A tyrosine is the only aromatic residue in this site on a chitooligosaccharide deacetylase from Alphaproteobacteria. It lies on a largely helical surface, among prolines, alanines and polar side chains. The binder is a nanobody, and both chains are numbered sequentially, with no antibody numbering scheme. All structures and effects described here are computed predictions, plausible but untested by experiment.

Target: MAEPPSDGASPLTGRVLLVSSAADIVLRPHEVILTFDDGPKPGTTDSIVKTLNAYGVKATFLMVGSMALRHPDIVRSVFLSGNTVGTHTFDHQDLSKLDPDAALDDIQRGEDAVRKALAPIGAEPSPFFRFPYLAQTKVLRADLTLSGRIALGAQLDSDDYFTSTPDRLLRRILKGLDRTGSGIILMHDIHARTAKMLPDLLQELEARGYTVVQLVYRDAPFLGVPLRTATNGTR

Starting nanobody: QVQLVESGGGLVQPRGSLRLSCAASGFTEDIFLMSWYRQAPGKEREMVSTITSVTGSTNYSDSVKGRFTISRDNAKNTVYLHMNSLKPEDTAVYYCNAITFDGDPWGQGTQVTVSS

Predicted complex (target, then binder):
Amino acid sequence: MAEPPSDGASPLTGRVLLVSSAADIVLRPHEVILTFDDGPKPGTTDSIVKTLNAYGVKATFLMVGSMALRHPDIVRSVFLSGNTVGTHTFDHQDLSKLDPDAALDDIQRGEDAVRKALAPIGAEPSPFFRFPYLAQTKVLRADLTLSGRIALGAQLDSDDYFTSTPDRLLRRILKGLDRTGSGIILMHDIHARTAKMLPDLLQELEARGYTVVQLVYRDAPFLGVPLRTATNGTR
Amino acid sequence: QVQLVESGGGLVQPRGSLRLSCAASGFTEDIFLMSWYRQAPGKEREMVSTITSVTGSTNYSDSVKGRFTISRDNAKNTVYLHMNSLKPEDTAVYYCNAITFDGDPWGQGTQVTVSS
Repeated sequence: MAEPPSDGASPLTGRVLLVSSAADIVLRPHEVILTFDDGPKPGTTDSIVKTLNAYGVKATFLMVGSMALRHPDIVRSVFLSGNTVGTHTFDHQDLSKLDPDAALDDIQRGEDAVRKALAPIGAEPSPFFRFPYLAQTKVLRADLTLSGRIALGAQLDSDDYFTSTPDRLLRRILKGLDRTGSGIILMHDIHARTAKMLPDLLQELEARGYTVVQLVYRDAPFLGVPLRTATNGTR
Repeated sequence: QVQLVESGGGLVQPRGSLRLSCAASGFTEDIFLMSWYRQAPGKEREMVSTITSVTGSTNYSDSVKGRFTISRDNAKNTVYLHMNSLKPEDTAVYYCNAITFDGDPWGQGTQVTVSS
């Protein structure tokens, strides 16, 4: 069984999963997708990206628009490190408590903020999105699908927003993986405990025979990477 | 900010042993991961070994598994690389790296040369 050469020559580096819809997100046993909500935040998002690079894996960062406007350099650094960048509303509102038009407007504002942060490097956010609190309605999910957005859930919620030691957080995630055997792991890159725990999580995943799959939107403009040509030509 | 200083490099015979040290100073409680990398002439810098802050879990590149051991002395804020069964292919500058809250500093490097 031949694998194509991989940019990350690590046992932990998994395949790129090209998707156009949530239904395309199908993982094999011992495959995980790492996702981080609420960033970017100086210090923690930075160290998470450096850790991912050290282990040759890529993750999905679902950014809050107001944070992206506050830290556009970190948005670009996350993207340039080869990670997938999606969105997580403008201000982290519970969209299920808004009328549908206001909820869609908030989602658009979040995307516009991330787009603005990426514009200097000629890149666009991917259409991946997660509802704050995973709080959605059937109407909102339908509206997102019709507009070409891909709402992400999670098979394992790390609950890293609760105060705990990094070791306790690690054990919670691993216990959850013992039950699921694969899945999308929900984390937040705004917590120091998550950043501090991540190297241990990656080493345990490797030791247990997992690989980290990178989620990528199919129909990315060029070479399958949401990065514009070097010239970023004006025509 | 964390600062890293390597020592212990030198010239060694094949199948010999060497211990490298990486002393960390500054805000060492902010360290999440300590690593050894190496760079041979004309090659890219490559990971050799890592040790995690939380559990002390270790990892090794395939090229050094079973020959090299990373360890940590928390009292001295020092990470060691114990290199056994050295081969000419291990000849490189060895660098210590940390991932911290405030950045990912590198040491200056220490030369290891394995002669024939």

The nanobody's CDR1 lies against the target's Lys196 and Pro199, CDR2 against Asp200 and Gln203, and CDR3 along the stretch from Gly43 to Thr51. Each variant is built on and compared with the incumbent, the best design so far.

T50V changes a CDR2 threonine that hydrogen-bonds to the target's Gln203. Should the binder carry it, its predicted affinity falls sharply, and no reliable binding mode emerges. Valine has threonine's shape without its hydroxyl, which suggests that the polar group matters here.

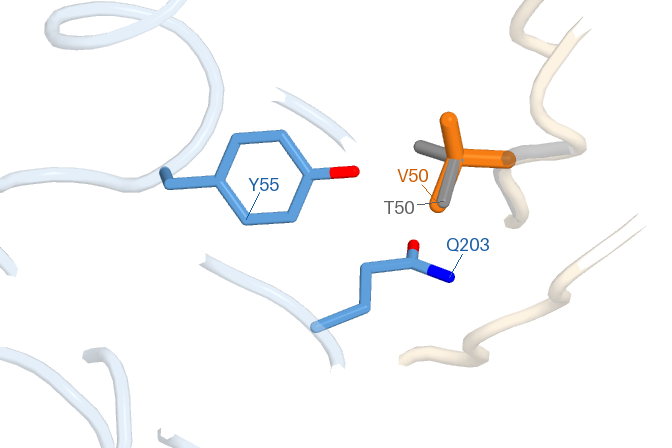
T50V overlaid on the incumbent's pose near the target's Tyr55 and Gln203, with the old side chain gray, the new one orange and target residues blue. Here and below, any dashes link polar atoms that lie close in one sampled model; a bond that most other predictions lack is treated as absent in the text.

S57I/F101Y alters a CDR2 serine that hydrogen-bonds to the target's Gln203 and a CDR3 phenylalanine resting on its Gly43 and Thr44. Swapping in the pair is expected to leave a much weaker binder. Its placement is uncertain. Losing the serine hydroxyl could be responsible, but so could enlarging the ring.

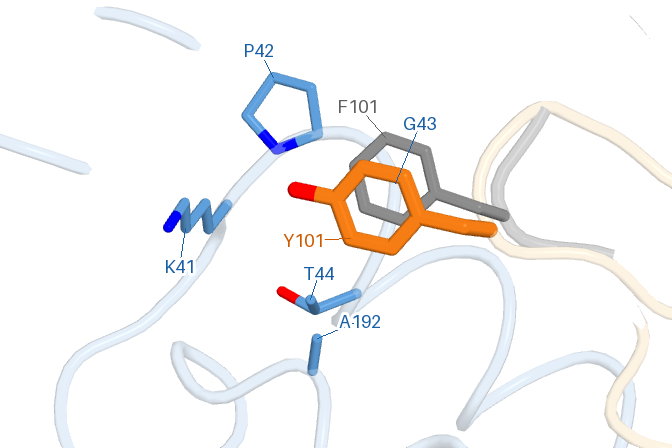
F101Y beside the target's Pro42, Gly43 and Thr44.

L33K replaces a CDR1 leucine lying against the target's Tyr55 and Pro199. What this variant does to modelled binding is reduce it greatly, leaving no dependable complex. Lysine probably brings a charge into a nonpolar contact that cannot compensate for lost water.

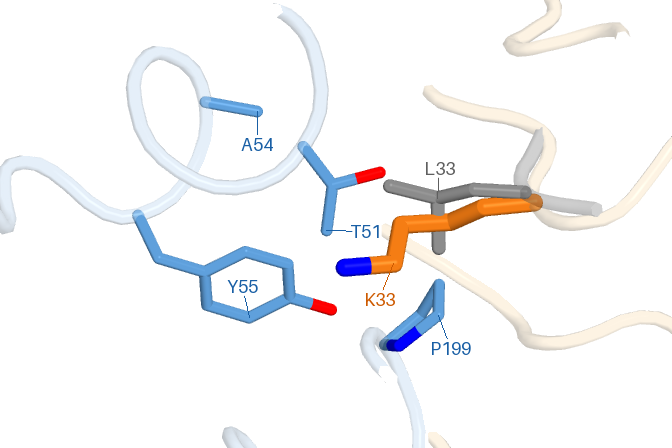
L33K overlaid on the incumbent's pose near the target's Tyr55 and Pro199.

T50D/T52H changes two CDR2 threonines. Thr50 bonds to the target's Gln203, while Thr52 touches Pro199, Asp200 and Gln203 and hydrogen-bonds to Asp200. Per the model, the pair probably lowers affinity steeply. No convincing arrangement remains, perhaps because of the added acid near an acidic helix, the bulky imidazole, or both.

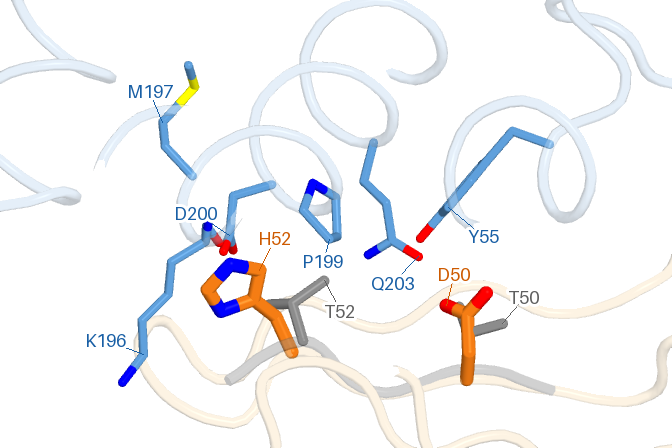
T50D/T52H overlaid on the incumbent's pose near the target's Pro199, Asp200 and Gln203.

E29D/F101N shortens CDR1's Glu29, which makes a backbone hydrogen bond with the target's Lys196, and replaces the ring on the target's Gly43 and Thr44. With these changes, predicted affinity rises, and the variant becomes the incumbent. Asp29 keeps the backbone bond, and Asn101 gains a hydrogen bond to the target's Thr44. The binder's Ser57, Thr58 and Asn59 add contacts with Gln203, while its Thr50 loses that bond and its Leu33 leaves Tyr55. An amide may suit Thr44 better than a ring does, though neither change is tested alone.

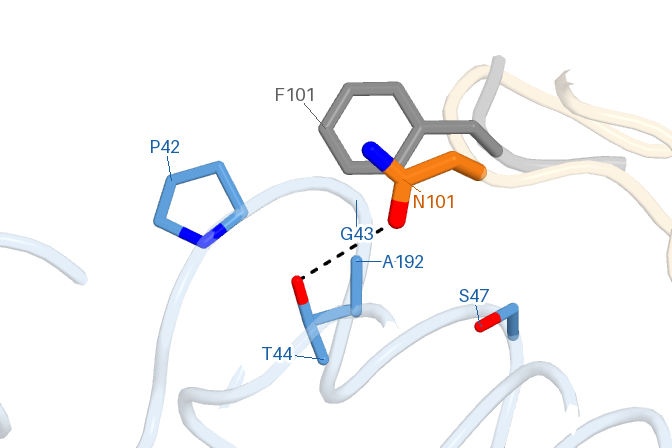
F101N beside the target's Gly43, Thr44 and Ser47.

T52R/S53E puts charges in place of Thr52, bonded to the target's Asp200, and Ser53, which only grazes Lys196 and Asp200. The substitutions leave a far weaker binder in the prediction, without a settled position. Although salt bridges look possible, there may be too little room for these long side chains.

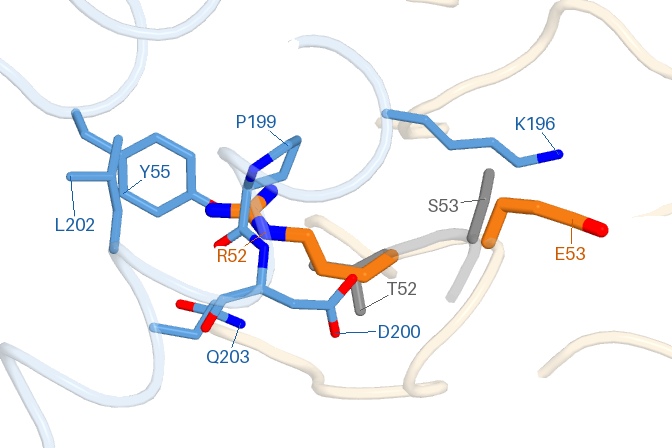
T52R/S53E overlaid on the incumbent's pose near the target's Lys196, Pro199 and Asp200.

T50S/T55E changes the binder's Thr50, now only brushing the target's Tyr55 and Gln203, and its Thr55, which hydrogen-bonds to Asp200 through side chain and backbone. The computed effect on binding is a large reduction, with no trustworthy geometry. Glutamate would trade a donor for a charge that repels Asp200, a plausible cause, although the serine may contribute.

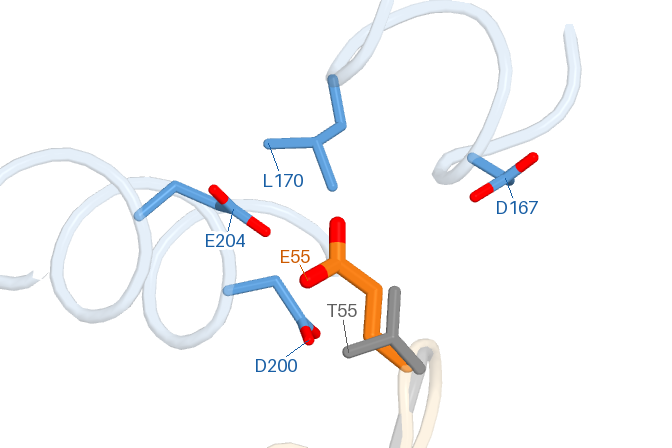
T55E overlaid on the incumbent's pose near the target's Asp167, Asp200 and Glu204.

F32L/M34T alters CDR1's Phe32, which covers the target's Ser47, Ala195 and Lys196, and Met34, which has no lasting target contact. According to the model, affinity probably drops a long way, and the complex is poorly defined. Leucine offers less surface without adding hydrogen bonds, while position 34 usually faces the nanobody's core, where threonine could disturb loop support.

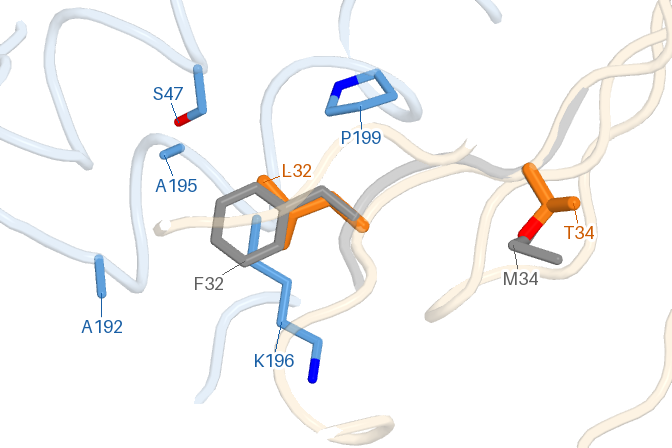
F32L/M34T overlaid on the incumbent's pose near the target's Ser47, Ala195 and Lys196.

L33V/T52Y changes two binder residues that touch the target's Pro199, the threonine also bonding to Asp200. Should the binder carry both, its expected affinity falls heavily. The model cannot place it with confidence. Valine may fall short of the proline, and tyrosine may crowd the helix.

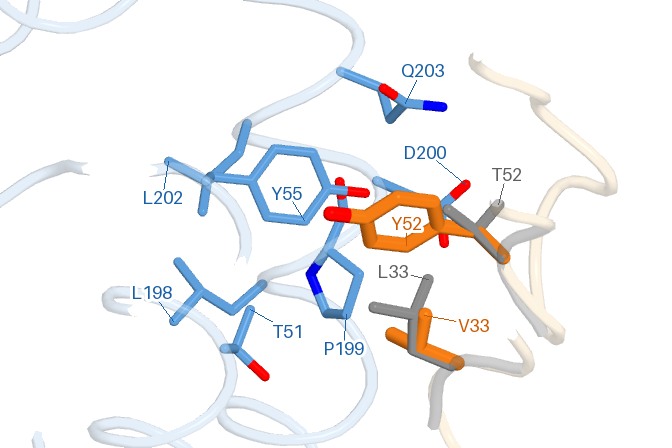
L33V/T52Y overlaid on the incumbent's pose near the target's Tyr55, Pro199 and Asp200.

V54A trims a CDR2 valine that nestles among the target's Pro166, Asp167 and Lys196 and makes a backbone hydrogen bond with Asp200. Swapping in alanine gives a much weaker predicted binder, with no secure fit. The two missing methyl groups probably fill a recess and steady the loop.

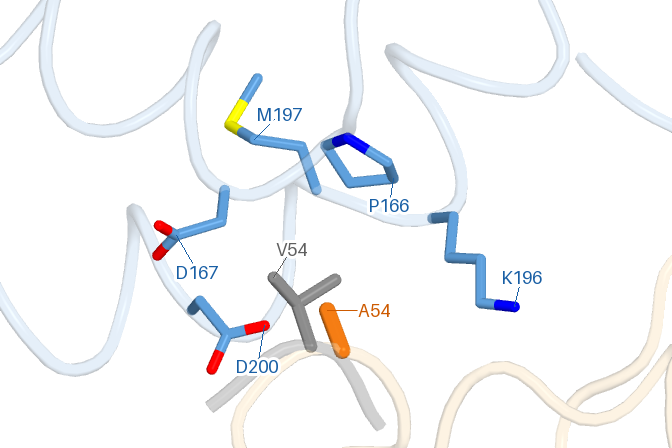
V54A among the target's Pro166, Asp167 and Lys196.

L33F/S53F puts rings in place of Leu33, on the target's Pro199, and Ser53, at the fringe of its Lys196 and Asp200. What the variant does to predicted binding is cut it severely. No clear binding mode survives, and either ring may be too large for its space.

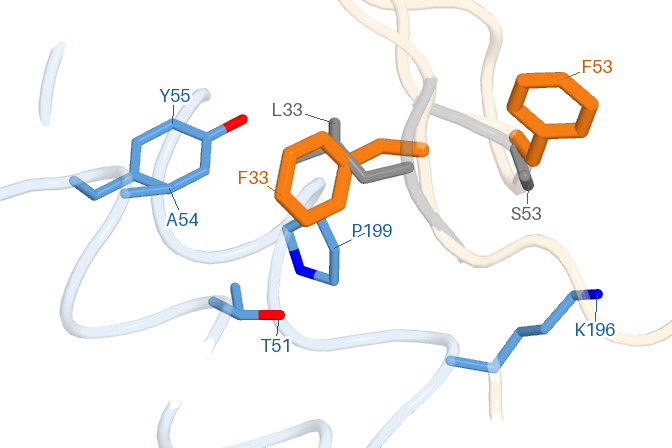
L33F/S53F near the target's Tyr55, Lys196 and Pro199.

I31G/V54R changes CDR1's Ile31, in slight contact with the target's Lys196, and the valine beside the target's Pro166 and Asp167. Per the model, this probably lowers affinity greatly, leaving the orientation unresolved. Glycine may loosen CDR1, and arginine, like alanine, may match the valine's recess poorly despite the nearby acids.

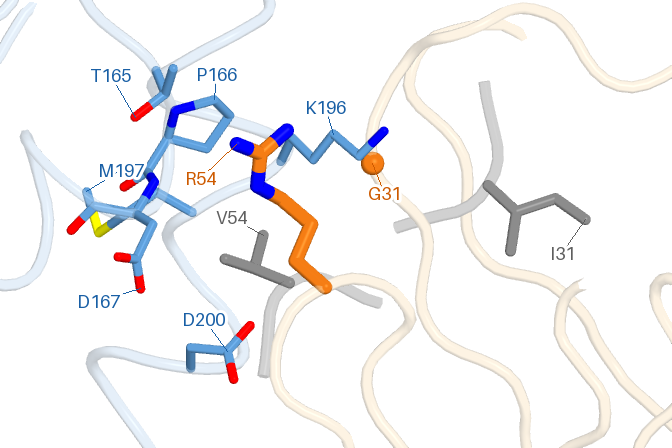
I31G/V54R overlaid on the incumbent's pose near the target's Pro166, Asp167 and Lys196.

N101Q lengthens the CDR3 amide that hydrogen-bonds to the target's Thr44. With glutamine there, predicted affinity rises, and the change is carried forward. The same bond persists and no contact is added, so the contacts do not explain the gain. The extra methylene may simply allow a more relaxed reach.

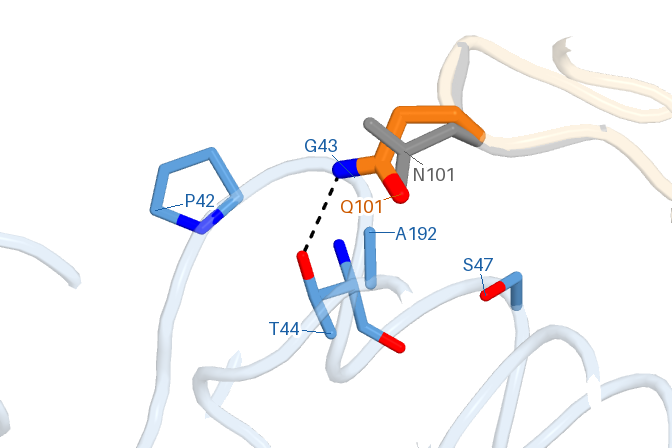
N101Q beside the target's Gly43, Thr44 and Ser47.

T52A/G56Y changes Thr52, which touches the target's Pro199 and Gln203 and bonds to Asp200, and Gly56, which just skims Asp200. The resulting binder is modelled as far weaker. Ala52 still touches Pro199 and Asp200 but loses the hydrogen bond and the Gln203 contact, while Tyr56 adds little. The binder's Thr55 also stops packing against Asp200, and its Gln101 loses the bond to Thr44. The missing hydroxyl is a likely cause, though replacing glycine could also strain the turn.

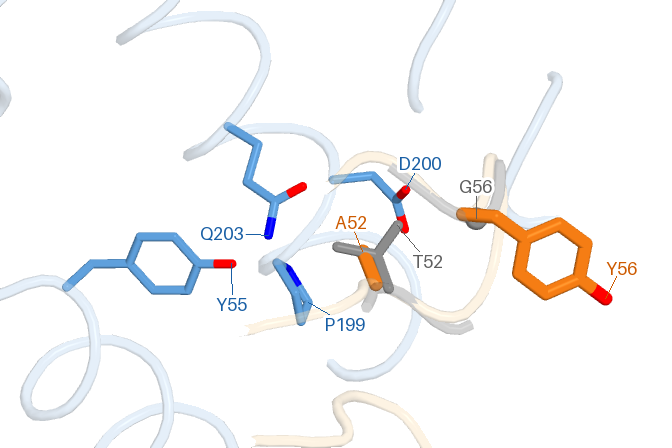
T52A/G56Y near the target's Pro199, Asp200 and Gln203.

F32N/S53T replaces the ring over the target's Ser47, Ala195 and Lys196 and adds a methyl to the serine skirting Lys196 and Asp200. Its computed effect is to improve binding, and it becomes the incumbent. Asn32 hydrogen-bonds to the target's Ser47 and Lys196 while still leaning on the lysine, and Thr53 remains peripheral. The binder's Ile31 gains a backbone bond with Lys196, and its Ile99 loses touch with the target's Thr51. The new bonds suggest that this patch welcomes an amide, but the two changes share the credit.

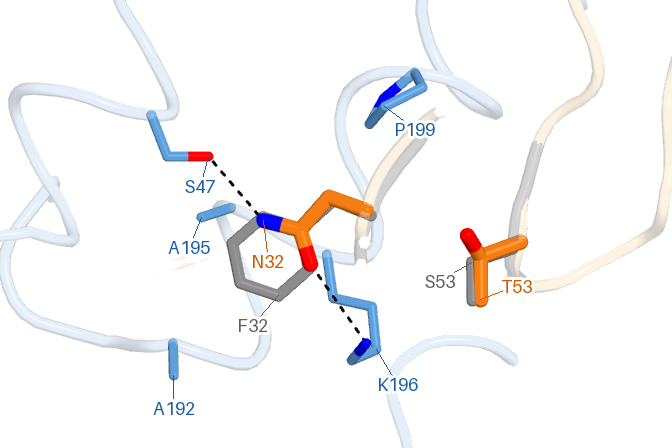
F32N/S53T near the target's Ser47, Ala195 and Lys196.

The best design overall carries E29D/F32N/S53T/F101Q. It is predicted to bind far better than the starting nanobody, through a confidently modelled interface in which the binder's Thr50 again bonds to Gln203.

Final nanobody: QVQLVESGGGLVQPRGSLRLSCAASGFTDDINLMSWYRQAPGKEREMVSTITTVTGSTNYSDSVKGRFTISRDNAKNTVYLHMNSLKPEDTAVYYCNAITQDGDPWGQGTQVTVSS

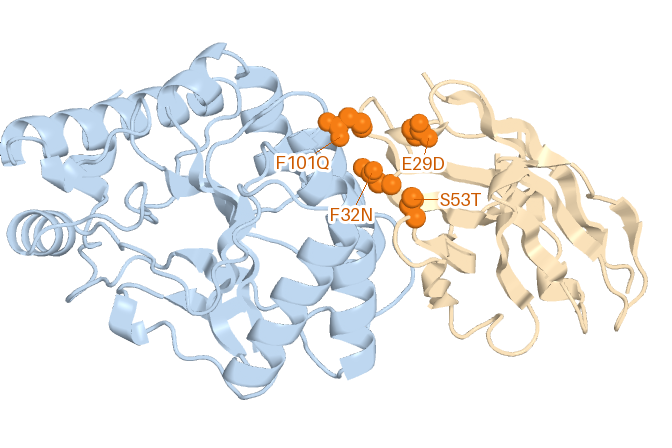
The final complex, with the target pale blue, the binder pale orange and the changed side chains as orange spheres.

The predictions favor a binder that meets the target's helix from Lys196 to Gln203 with compact hydroxyl-bearing side chains: threonines at binder positions 52 and 55 for Asp200, and Thr50 and Ser57 for Gln203. Two nonpolar contacts accompany them, the binder's Leu33 on Pro199 and its Val54 beside Pro166. Amides are favored where the starting binder has phenylalanines, with Asn32 meeting the target's Ser47 and Lys196, and Gln101 meeting Thr44. The binder's Ile99 and Asp104 contact the target's Lys50, by packing and a salt bridge respectively, but no variant tests them.

The clearest things to avoid in the binder, on the model's evidence, are removing the hydroxyl at 50, putting lysine at 33 and shrinking the valine at 54. Paired changes also caution against bulky or charged side chains at positions 52 to 56, where a close fit appears to matter more than added surface or opposite charge.